# Reshaping a nanobody against a DUF4160 protein

The starting design is a nanobody (VHH) that sits against a helix and a neighbouring strand of its target, a DUF4160 domain-containing protein from Pasteurellaceae.

Target sequence: MPVILRFKGYVFFFYSNEGNPLEPAHIHVRNAESEAKFWLEPDISLARNDGFNSKELKEIFVIVETHRMQFTEAWYDYFS

Starting design: EVQLVESGGGLVQAGGSLRLSCVASGITISTHILAWYRQPPGNERDWVATIWRDVALYADSVKGRFTVSRDNAKNTLYLQMNSLEPEDTATYYCWDPKYGIWGQGTLVTVSS

The two are predicted to dock like this:
């Protein structure tokens, strides 16, 4: 389970075994109590939310957009 | 054509303050995520701050010292830099991640 970024108590990561067939590029994010999934392409969008409130989701969205290139490059490097 | 033009850089003593501007054309900054990056001499570009709507995020190294803001009427992004330190010396860029557009940069030199 590679961790790509830790920021503001959030951990952004991939699951090592991303399906067969491989899903479109995405990033998982968690803190102590909550987890979400965001699609990275074609645009950043929420795929699933387990426990984050709207303020947290807005903040996470901005983090994912800020680091979009880092996350996308890491995805293709890891799952190529 | 989308363009981002930074200004306001210069030489400042440690502990001083400086405000950078990034004037955008070809986009409306109120609807975009916009960010400041900096490139210290001989190093890669580092993220500094991002703003979208009412959300502002900062790198740990600048939190509490720098403030990102914008003036929608002037289509301008700002970076207020306070309590400057020599390690803040860098070329500062504004960045629109949606279009992958960088400005040309403005040099900030912080002397000890």
């Amino acid at each position: 389970m590679p961790v790509i970024l830790r920021f503001k108590g959030y951990v952004f990561f991939f699951y090592s075994n991303e399906g067969n067939p491989l899903e479109p590029a995405h990033i998982h994010v968690r803190n102590a109590e909550s987890e979400a999934k965001f699609w990275l392409e074609p645009d950043i969008s929420l795929a699933r939310n387990d426990g984050f409130n709207s303020k947290e989701l807005k903040e996470i969205f901005v983090i994912v957009e800020t680091h979009r290139m880092q996350f996308t490059e890491a995805w293709y490097d890891y799952f190529s | 054509e989308v363009q981002l033009v930074e200004s306001g850089g210069g030489l400042v003593q440690a502990g001083g303050s400086l405000r950078l501007s990034c004037v955008a054309s070809g986009i409306t900054i109120s609807t975009h995520i916009l960010a400041w990056y900096r490139q210290p001499p001989g190093n890669e570009r580092d993220w500094v701050a991002t703003i979208w709507r009412d959300v502002a995020l900062y790198a740990d190294s600048v939190k509490g010292r720098f403030t990102v803001s914008r003036d929608n009427a002037k289509n301008t992004l700002y970076l207020q830099m306070n309590s400057l330190e020599p390690e803040d010396t860098a070329t500062y860029y504004c960045w629109d991640p949606k279009y992958g557009i960088w400005g040309q940069g403005t040099l900030v030199t912080v002397s000890s």

All structures here are computer models, and the effects on binding are predicted from them rather than measured. Numbering runs sequentially along each chain, not by an antibody scheme.

The binder's CDR2 loop surrounds the target's Val62 with Thr50, Trp52, Val55 and Leu57. Binder Thr50 also hydrogen-bonds to target Thr66, and binder Asp54 forms a salt bridge with target Lys58. From CDR1, Ile33 rests against the target's Phe61 and Glu65, while Trp95 of CDR3 meets target Met69. The framework contributes Trp47, lying against the target's Phe7, Thr66 and His67, and Tyr37, hydrogen-bonded to the backbone of that same threonine.

Each step applies substitutions chosen by a script to the template, meaning the best binder design so far.

## CDR2 and CDR1 along the helix and strand

Step 1. What does Leu57Ile + Tyr58Ile do in CDR2?

Result: The variant is predicted to bind far better and becomes the template. Ile57 keeps leucine's hydrophobic contacts with the target's Phe7, Val62 and Ile63 but leaves target Lys8, while binder position 58 only grazes Phe7 before and after. Binder Lys63 also ends up away from target Lys8, which may ease repulsion. Neither substitution can be credited alone.

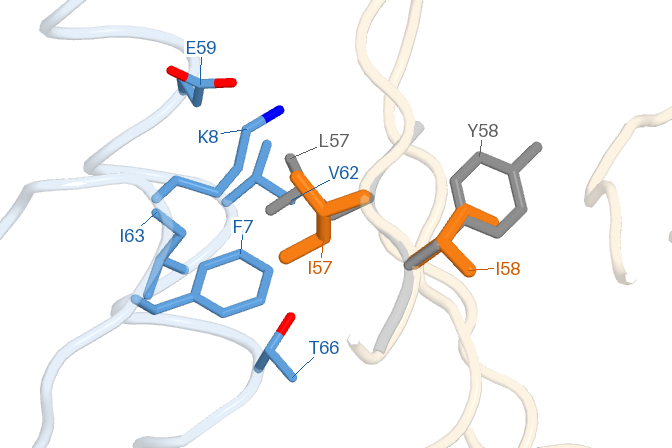
Leu57Ile + Tyr58Ile near target Phe7, Lys8, Val62 and Ile63, with old side chains gray, new ones orange and target residues blue. In every panel, a dashed line is a polar contact in that particular model; the text counts only contacts that most of the models share.

Step 2. How does Ile33Thr in CDR1 fare?

Result: Predicted binding is worse. Threonine gains a hydrogen bond to target Glu65 but loses isoleucine's contact with target Phe61, probably a poor trade for nonpolar surface. Elsewhere, binder Pro97 settles against Glu65, but binder Trp47 leaves target His67 and binder Lys63 again approaches target Lys8.

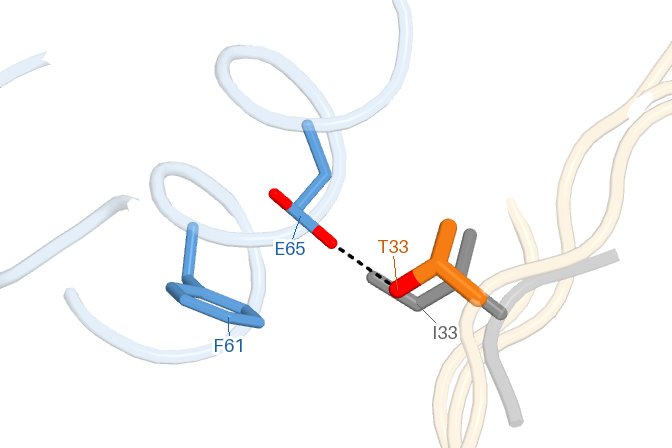
Ile33Thr beside target Phe61 and Glu65.

Step 3. What follows from Trp52Tyr + Val55Lys + Ile58Tyr?

Result: This design is predicted to bind far worse, and it cannot be placed reliably on the target. In the template, Trp52 and Val55 both lean on the target's Lys58 and Val62. A smaller ring and a positive charge could each disturb that patch, though their effects are not separated here.

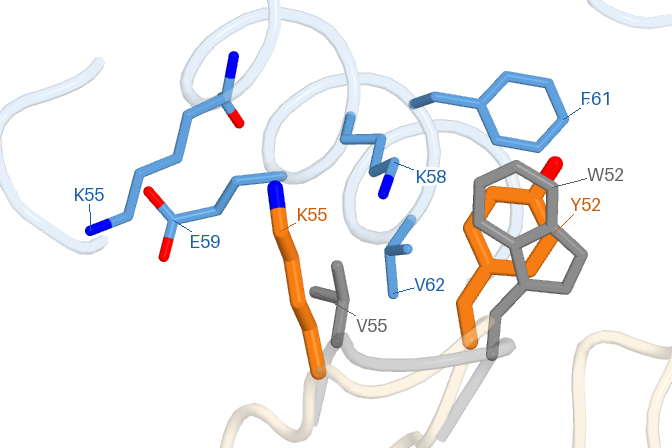
Trp52Tyr + Val55Lys overlaid on the template's pose, near target Lys58, Phe61 and Val62.

## CDR3 at the edge of the interface

Step 4. What happens with Pro97Tyr?

Result: It is predicted to bind worse. Proline only brushes target Glu65, whereas tyrosine lies against both Glu65 and Thr66. However, binder Tyr37 loses its hydrogen bond to the target's Thr66 backbone, so fitting in the large ring may cost more than its contacts return.

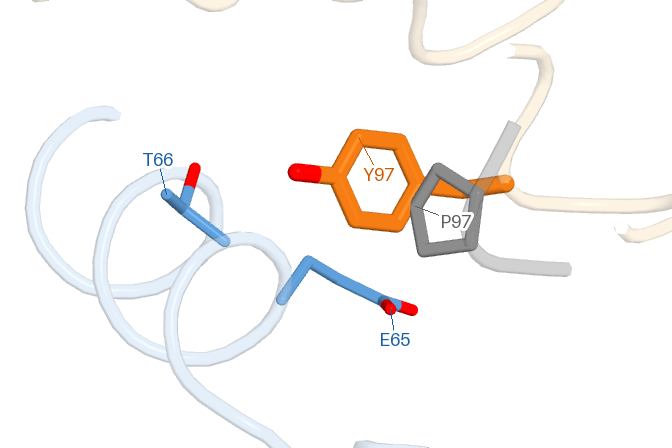
Pro97Tyr beside target Glu65 and Thr66.

Step 5. And Trp95Ala, in the same loop?

Result: The design is predicted to bind better, so Ala95 joins the template. Although Trp95 meets target Met69 in the starting design, it has no stable target contact by this stage, and alanine has none either. Binder Lys98 now reaches target Glu65, suggesting that removing the bulk lets CDR3 settle differently.

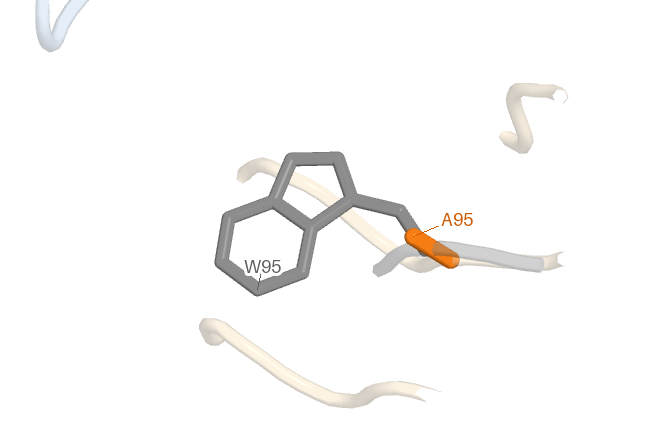
Trp95Ala, with no target residue close enough to be drawn.

## The hydrophobic patch around target Val62

Step 6. How does Ile33Tyr + Ile57Asn + Pro97Leu, spanning all three loops, compare?

Result: Far worse binding is predicted, with no dependable placement. The template's Ile57 sits among the target's Phe7, Val62 and Ile63, whose side chains offer asparagine no hydrogen-bond partner. Tyrosine might also crowd target Phe61 and Glu65, and the part played by the peripheral Leu97 is unknown.

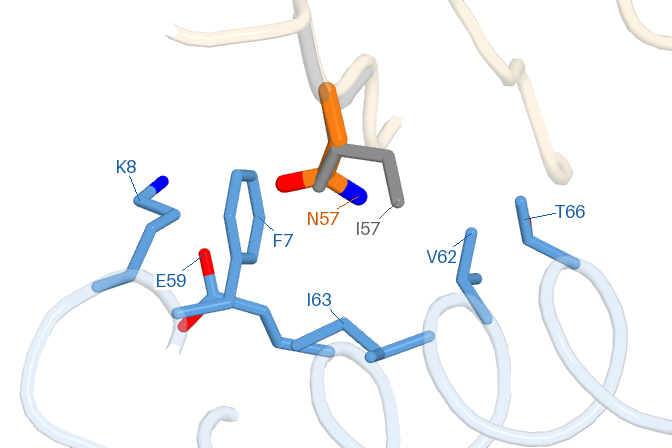
Ile57Asn laid onto the template's pose, near target Phe7, Val62 and Ile63.

Step 7. What about Val55His + Ile57Met in CDR2?

Result: The pair is predicted to bind far worse. Methionine retains the target's Phe7, Val62 and Ile63, but histidine loses valine's hold on target Lys58 and Val62. The binder shifts, drawing its Ile33 and Trp52 off target Phe61 and its Thr50 off Val62. The larger, more polar histidine is a plausible cause, but it is not tested alone.

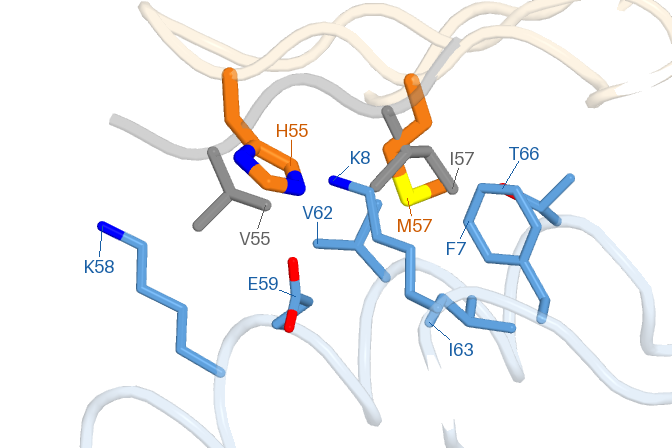
Val55His + Ile57Met with target Phe7, Lys58, Val62 and Ile63.

Step 8. Where does Ile33Leu + Val55Ile lead?

Result: Predicted binding is about the same, and the template stays. Leu33 exchanges target Phe61 for Val62 while keeping Glu65. Ile55 meets target Lys58 and Val62 as valine does, although binder Trp52 loses touch with Lys58. Both substitutions keep a branched hydrocarbon side chain, which probably explains the tolerance.

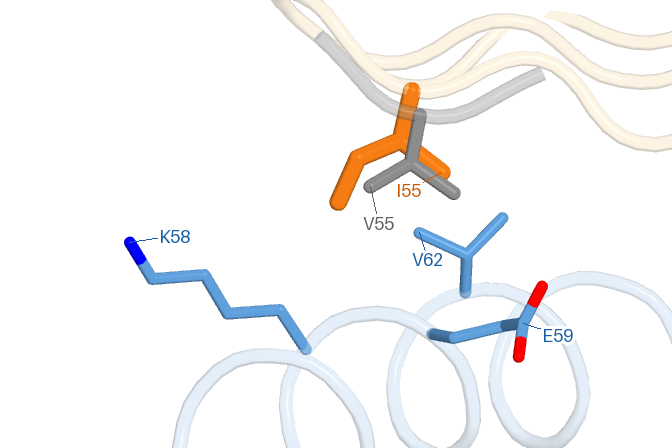
Val55Ile beside target Lys58, Glu59 and Val62.

Step 9. What is the effect of Ile33Val + Trp52Tyr + Ile57Gly?

Result: The variant is predicted to bind far worse, and its position on the target is uncertain. All three residues get smaller. Glycine leaves no side chain to cover the target's Phe7, Val62 and Ile63, and the other two offer less surface near target Phe61, so lost hydrophobic packing is a reasonable inference.

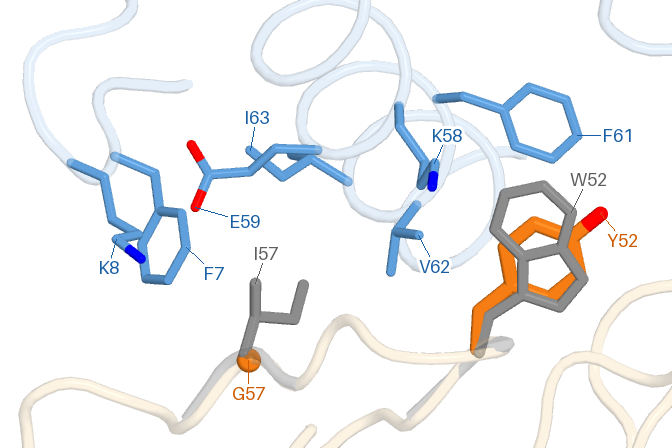
Trp52Tyr + Ile57Gly superimposed on the template's pose, with target Phe7, Phe61, Val62 and Ile63.

Step 10. What does Val55Lys do on its own?

Result: It is predicted to bind far worse, with no convincing arrangement of the complex. Valine lies against target Lys58 and Val62, so lysine would bring a long, positive side chain up to a like charge and a nonpolar surface. This substitution could be enough to explain step 3, though that does not clear the others made there.

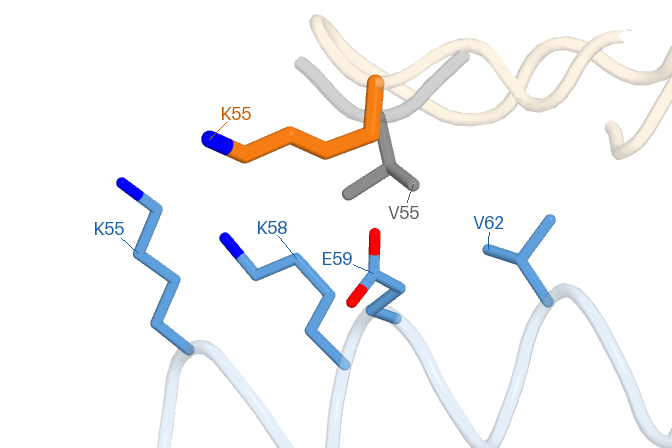
Val55Lys overlaid on the template's pose, near target Lys55, Lys58, Glu59 and Val62.

Step 11. How does CDR2 respond to Trp52Lys + Ile57Thr + Ile58Ala?

Result: Binding is predicted to be far worse, and no reliable complex emerges. Lysine replaces the broad ring that covers target Lys58, Phe61 and Val62, while threonine puts a hydroxyl where Ile57 meets nonpolar side chains. Either could be costly. Binder Ile58 has little direct contact to lose.

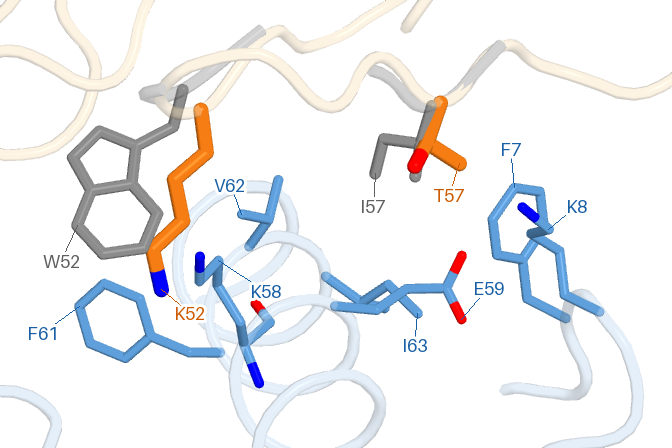
Trp52Lys + Ile57Thr laid onto the template's pose, with target Phe7, Lys58, Phe61 and Val62.

## The helix face from target Lys58 to Thr66

Step 12. What does Ile33Leu do by itself?

Result: The prediction is essentially unchanged, so the template keeps isoleucine. As in step 8, leucine touches target Val62 and Glu65 in place of Phe61 and Glu65. Compared with threonine in step 2, this suggests that binder position 33 benefits from a hydrophobic partner, which need not be Phe61.

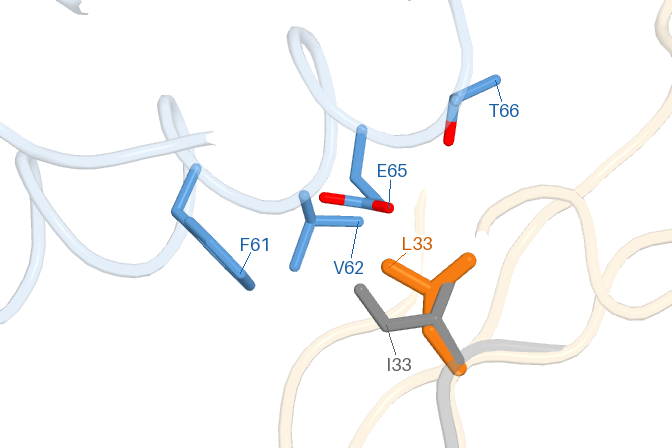
Ile33Leu among target Phe61, Val62, Glu65 and Thr66.

Step 13. What comes of Trp52Gly + Val55Trp + Pro97Lys?

Result: This combination is predicted to bind far worse and has no trustworthy docked position. Glycine removes the ring lying across target Lys58, Phe61 and Val62, and a tryptophan in the compact valine's place apparently cannot make up for it. The effect of the new CDR3 lysine cannot be separated out.

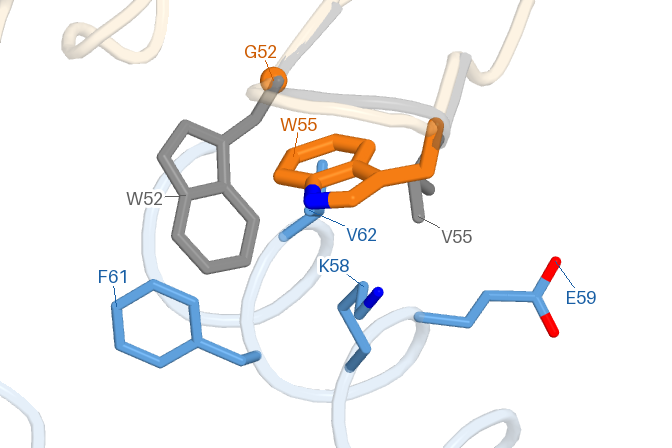
Trp52Gly + Val55Trp superimposed on the template's pose, near target Lys58, Phe61 and Val62.

Step 14. How does Ile33Leu + Thr50Ser + Pro97Val fare?

Result: It is predicted to bind better, and all three substitutions enter the template. Leu33 again trades target Phe61 for Val62. Ser50 keeps the hydrogen bond to target Thr66 but, lacking threonine's methyl group, loses Val62. Val97 skims target Glu65 and Thr66, where proline skims Glu65 and Arg68. Binder Lys98 moves from Glu65 into a salt bridge with target Asp43, a possible source of the gain.

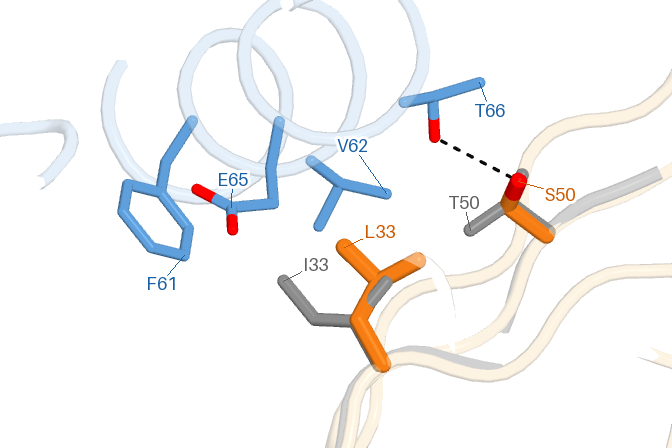
Ile33Leu + Thr50Ser with target Phe61, Val62, Glu65 and Thr66.

Step 15. What does Val55Ile do in this template?

Result: The variant is predicted to bind about as well and is not kept. Both side chains contact target Lys58, Glu59 and Val62, so the extra carbon finds no new partner. Binder Asp54 loses its salt bridge to Lys58 without an evident net cost.

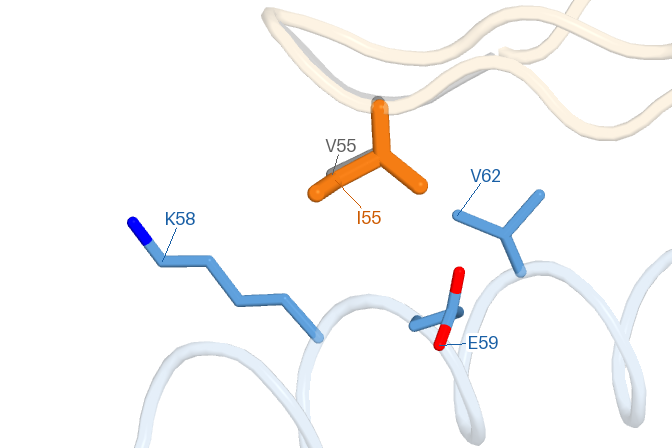
Val55Ile next to target Lys58, Glu59 and Val62.

Step 16. What if Ser50Thr restores the original CDR2 residue?

Result: Predicted binding hardly moves, and serine stays. Threonine regains contact with target Val62, and both residues hydrogen-bond to target Thr66, so the methyl group seems optional. With Ile33Leu also neutral alone, the gain in step 14 may come from Pro97Val or from the combination.

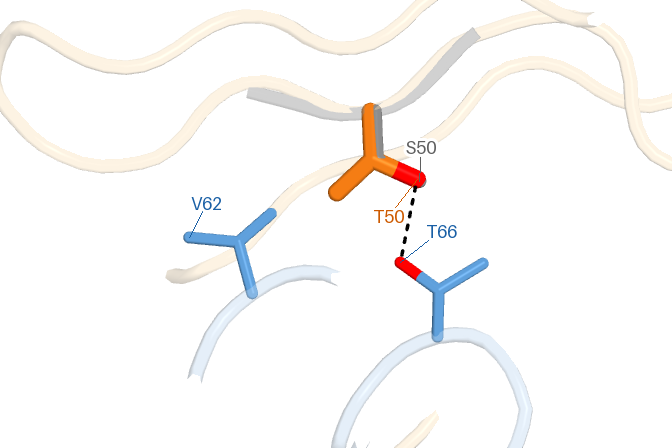
Ser50Thr beside target Val62 and Thr66.

Step 17. What happens with Trp52Phe + Ile58Leu?

Result: The design is predicted to bind far worse. Phe52 meets the target's Gln70 and Glu73, well away from tryptophan's site on Lys58, Phe61 and Val62. Binder position 58 loses its faint contact with target Phe7, and the salt bridges from binder Asp54 and Lys98 disappear. The smaller ring may fail to anchor CDR2, although Ile58Leu could contribute.

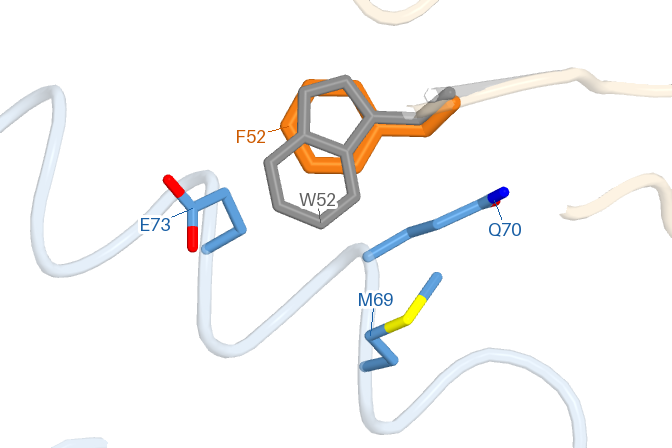
Trp52Phe with the old binder laid onto the new pose, near target Met69, Gln70 and Glu73.

Step 18. How does Ser50Thr + Val55Ile behave as a pair?

Result: It is predicted to bind much like the template, which is retained. The contacts repeat those of the separate substitutions: Thr50 adds target Val62 and keeps its bond to target Thr66, Ile55 keeps valine's partners, and binder Asp54 loses its salt bridge.

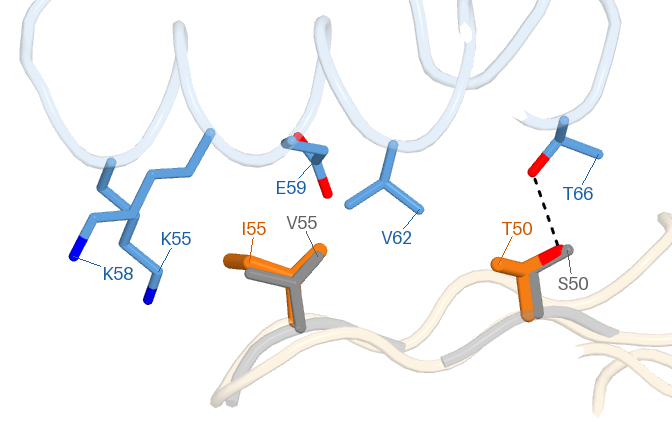
Ser50Thr + Val55Ile with target Lys58, Glu59, Val62 and Thr66.

Step 19. What does Trp52Tyr + Asp54Ser + Val97Ser do?

Result: The prediction is far worse binding, with no well-defined placement. Tyrosine offers less surface than tryptophan to target Lys58, Phe61 and Val62, Ser54 cannot form a salt bridge, and Ser97 replaces a lightly engaged valine. Since steps 15 and 18 tolerate losing that bridge, the ring change is a likely contributor, though it is not isolated.

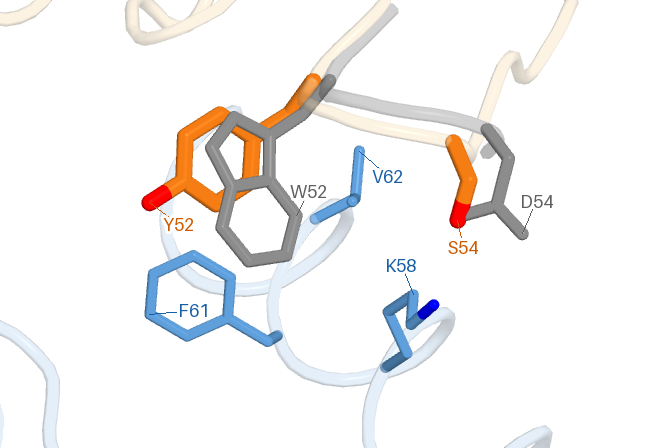
Trp52Tyr + Asp54Ser overlaid on the template's pose, near target Lys58, Phe61 and Val62.

## The whole interface

The best design overall comes from step 14 and carries Ile33Leu + Thr50Ser + Leu57Ile + Tyr58Ile + Trp95Ala + Pro97Val. It is predicted to bind far better than the starting design, and its interface is modelled with confidence.

Final sequence: EVQLVESGGGLVQAGGSLRLSCVASGITISTHLLAWYRQPPGNERDWVASIWRDVAIIADSVKGRFTVSRDNAKNTLYLQMNSLEPEDTATYYCADVKYGIWGQGTLVTVSS

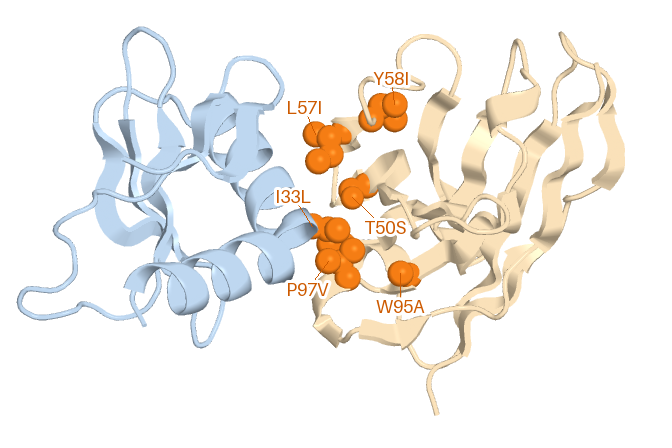
The final complex, with the target pale blue, the binder pale orange and side chains that differ from the start as orange spheres.

The predictions favor a binder that covers the target's Val62 and nearby Phe7, Phe61 and Ile63 with well-fitted hydrophobic side chains. In CDR2, that means tryptophan at 52, valine or isoleucine at 55, and isoleucine at 57, introduced together with isoleucine at 58. Framework Trp47 and either leucine or isoleucine at binder position 33 extend this surface.

Around that core, serine or threonine at binder position 50 supplies a hydroxyl for target Thr66. Binder Asp54 and Lys98 pair with target Lys58 and Asp43 respectively, though the first bridge appears dispensable. In CDR3, the models prefer alanine to tryptophan at 95 and accommodate valine at 97.

The clearest things to avoid in the binder are lysine at 55, threonine at 33 and tyrosine at 97, each predicted to weaken binding on its own. Every variant that replaces Trp52, or puts a polar residue or glycine at 57, is also predicted to bind far worse, though always alongside other substitutions.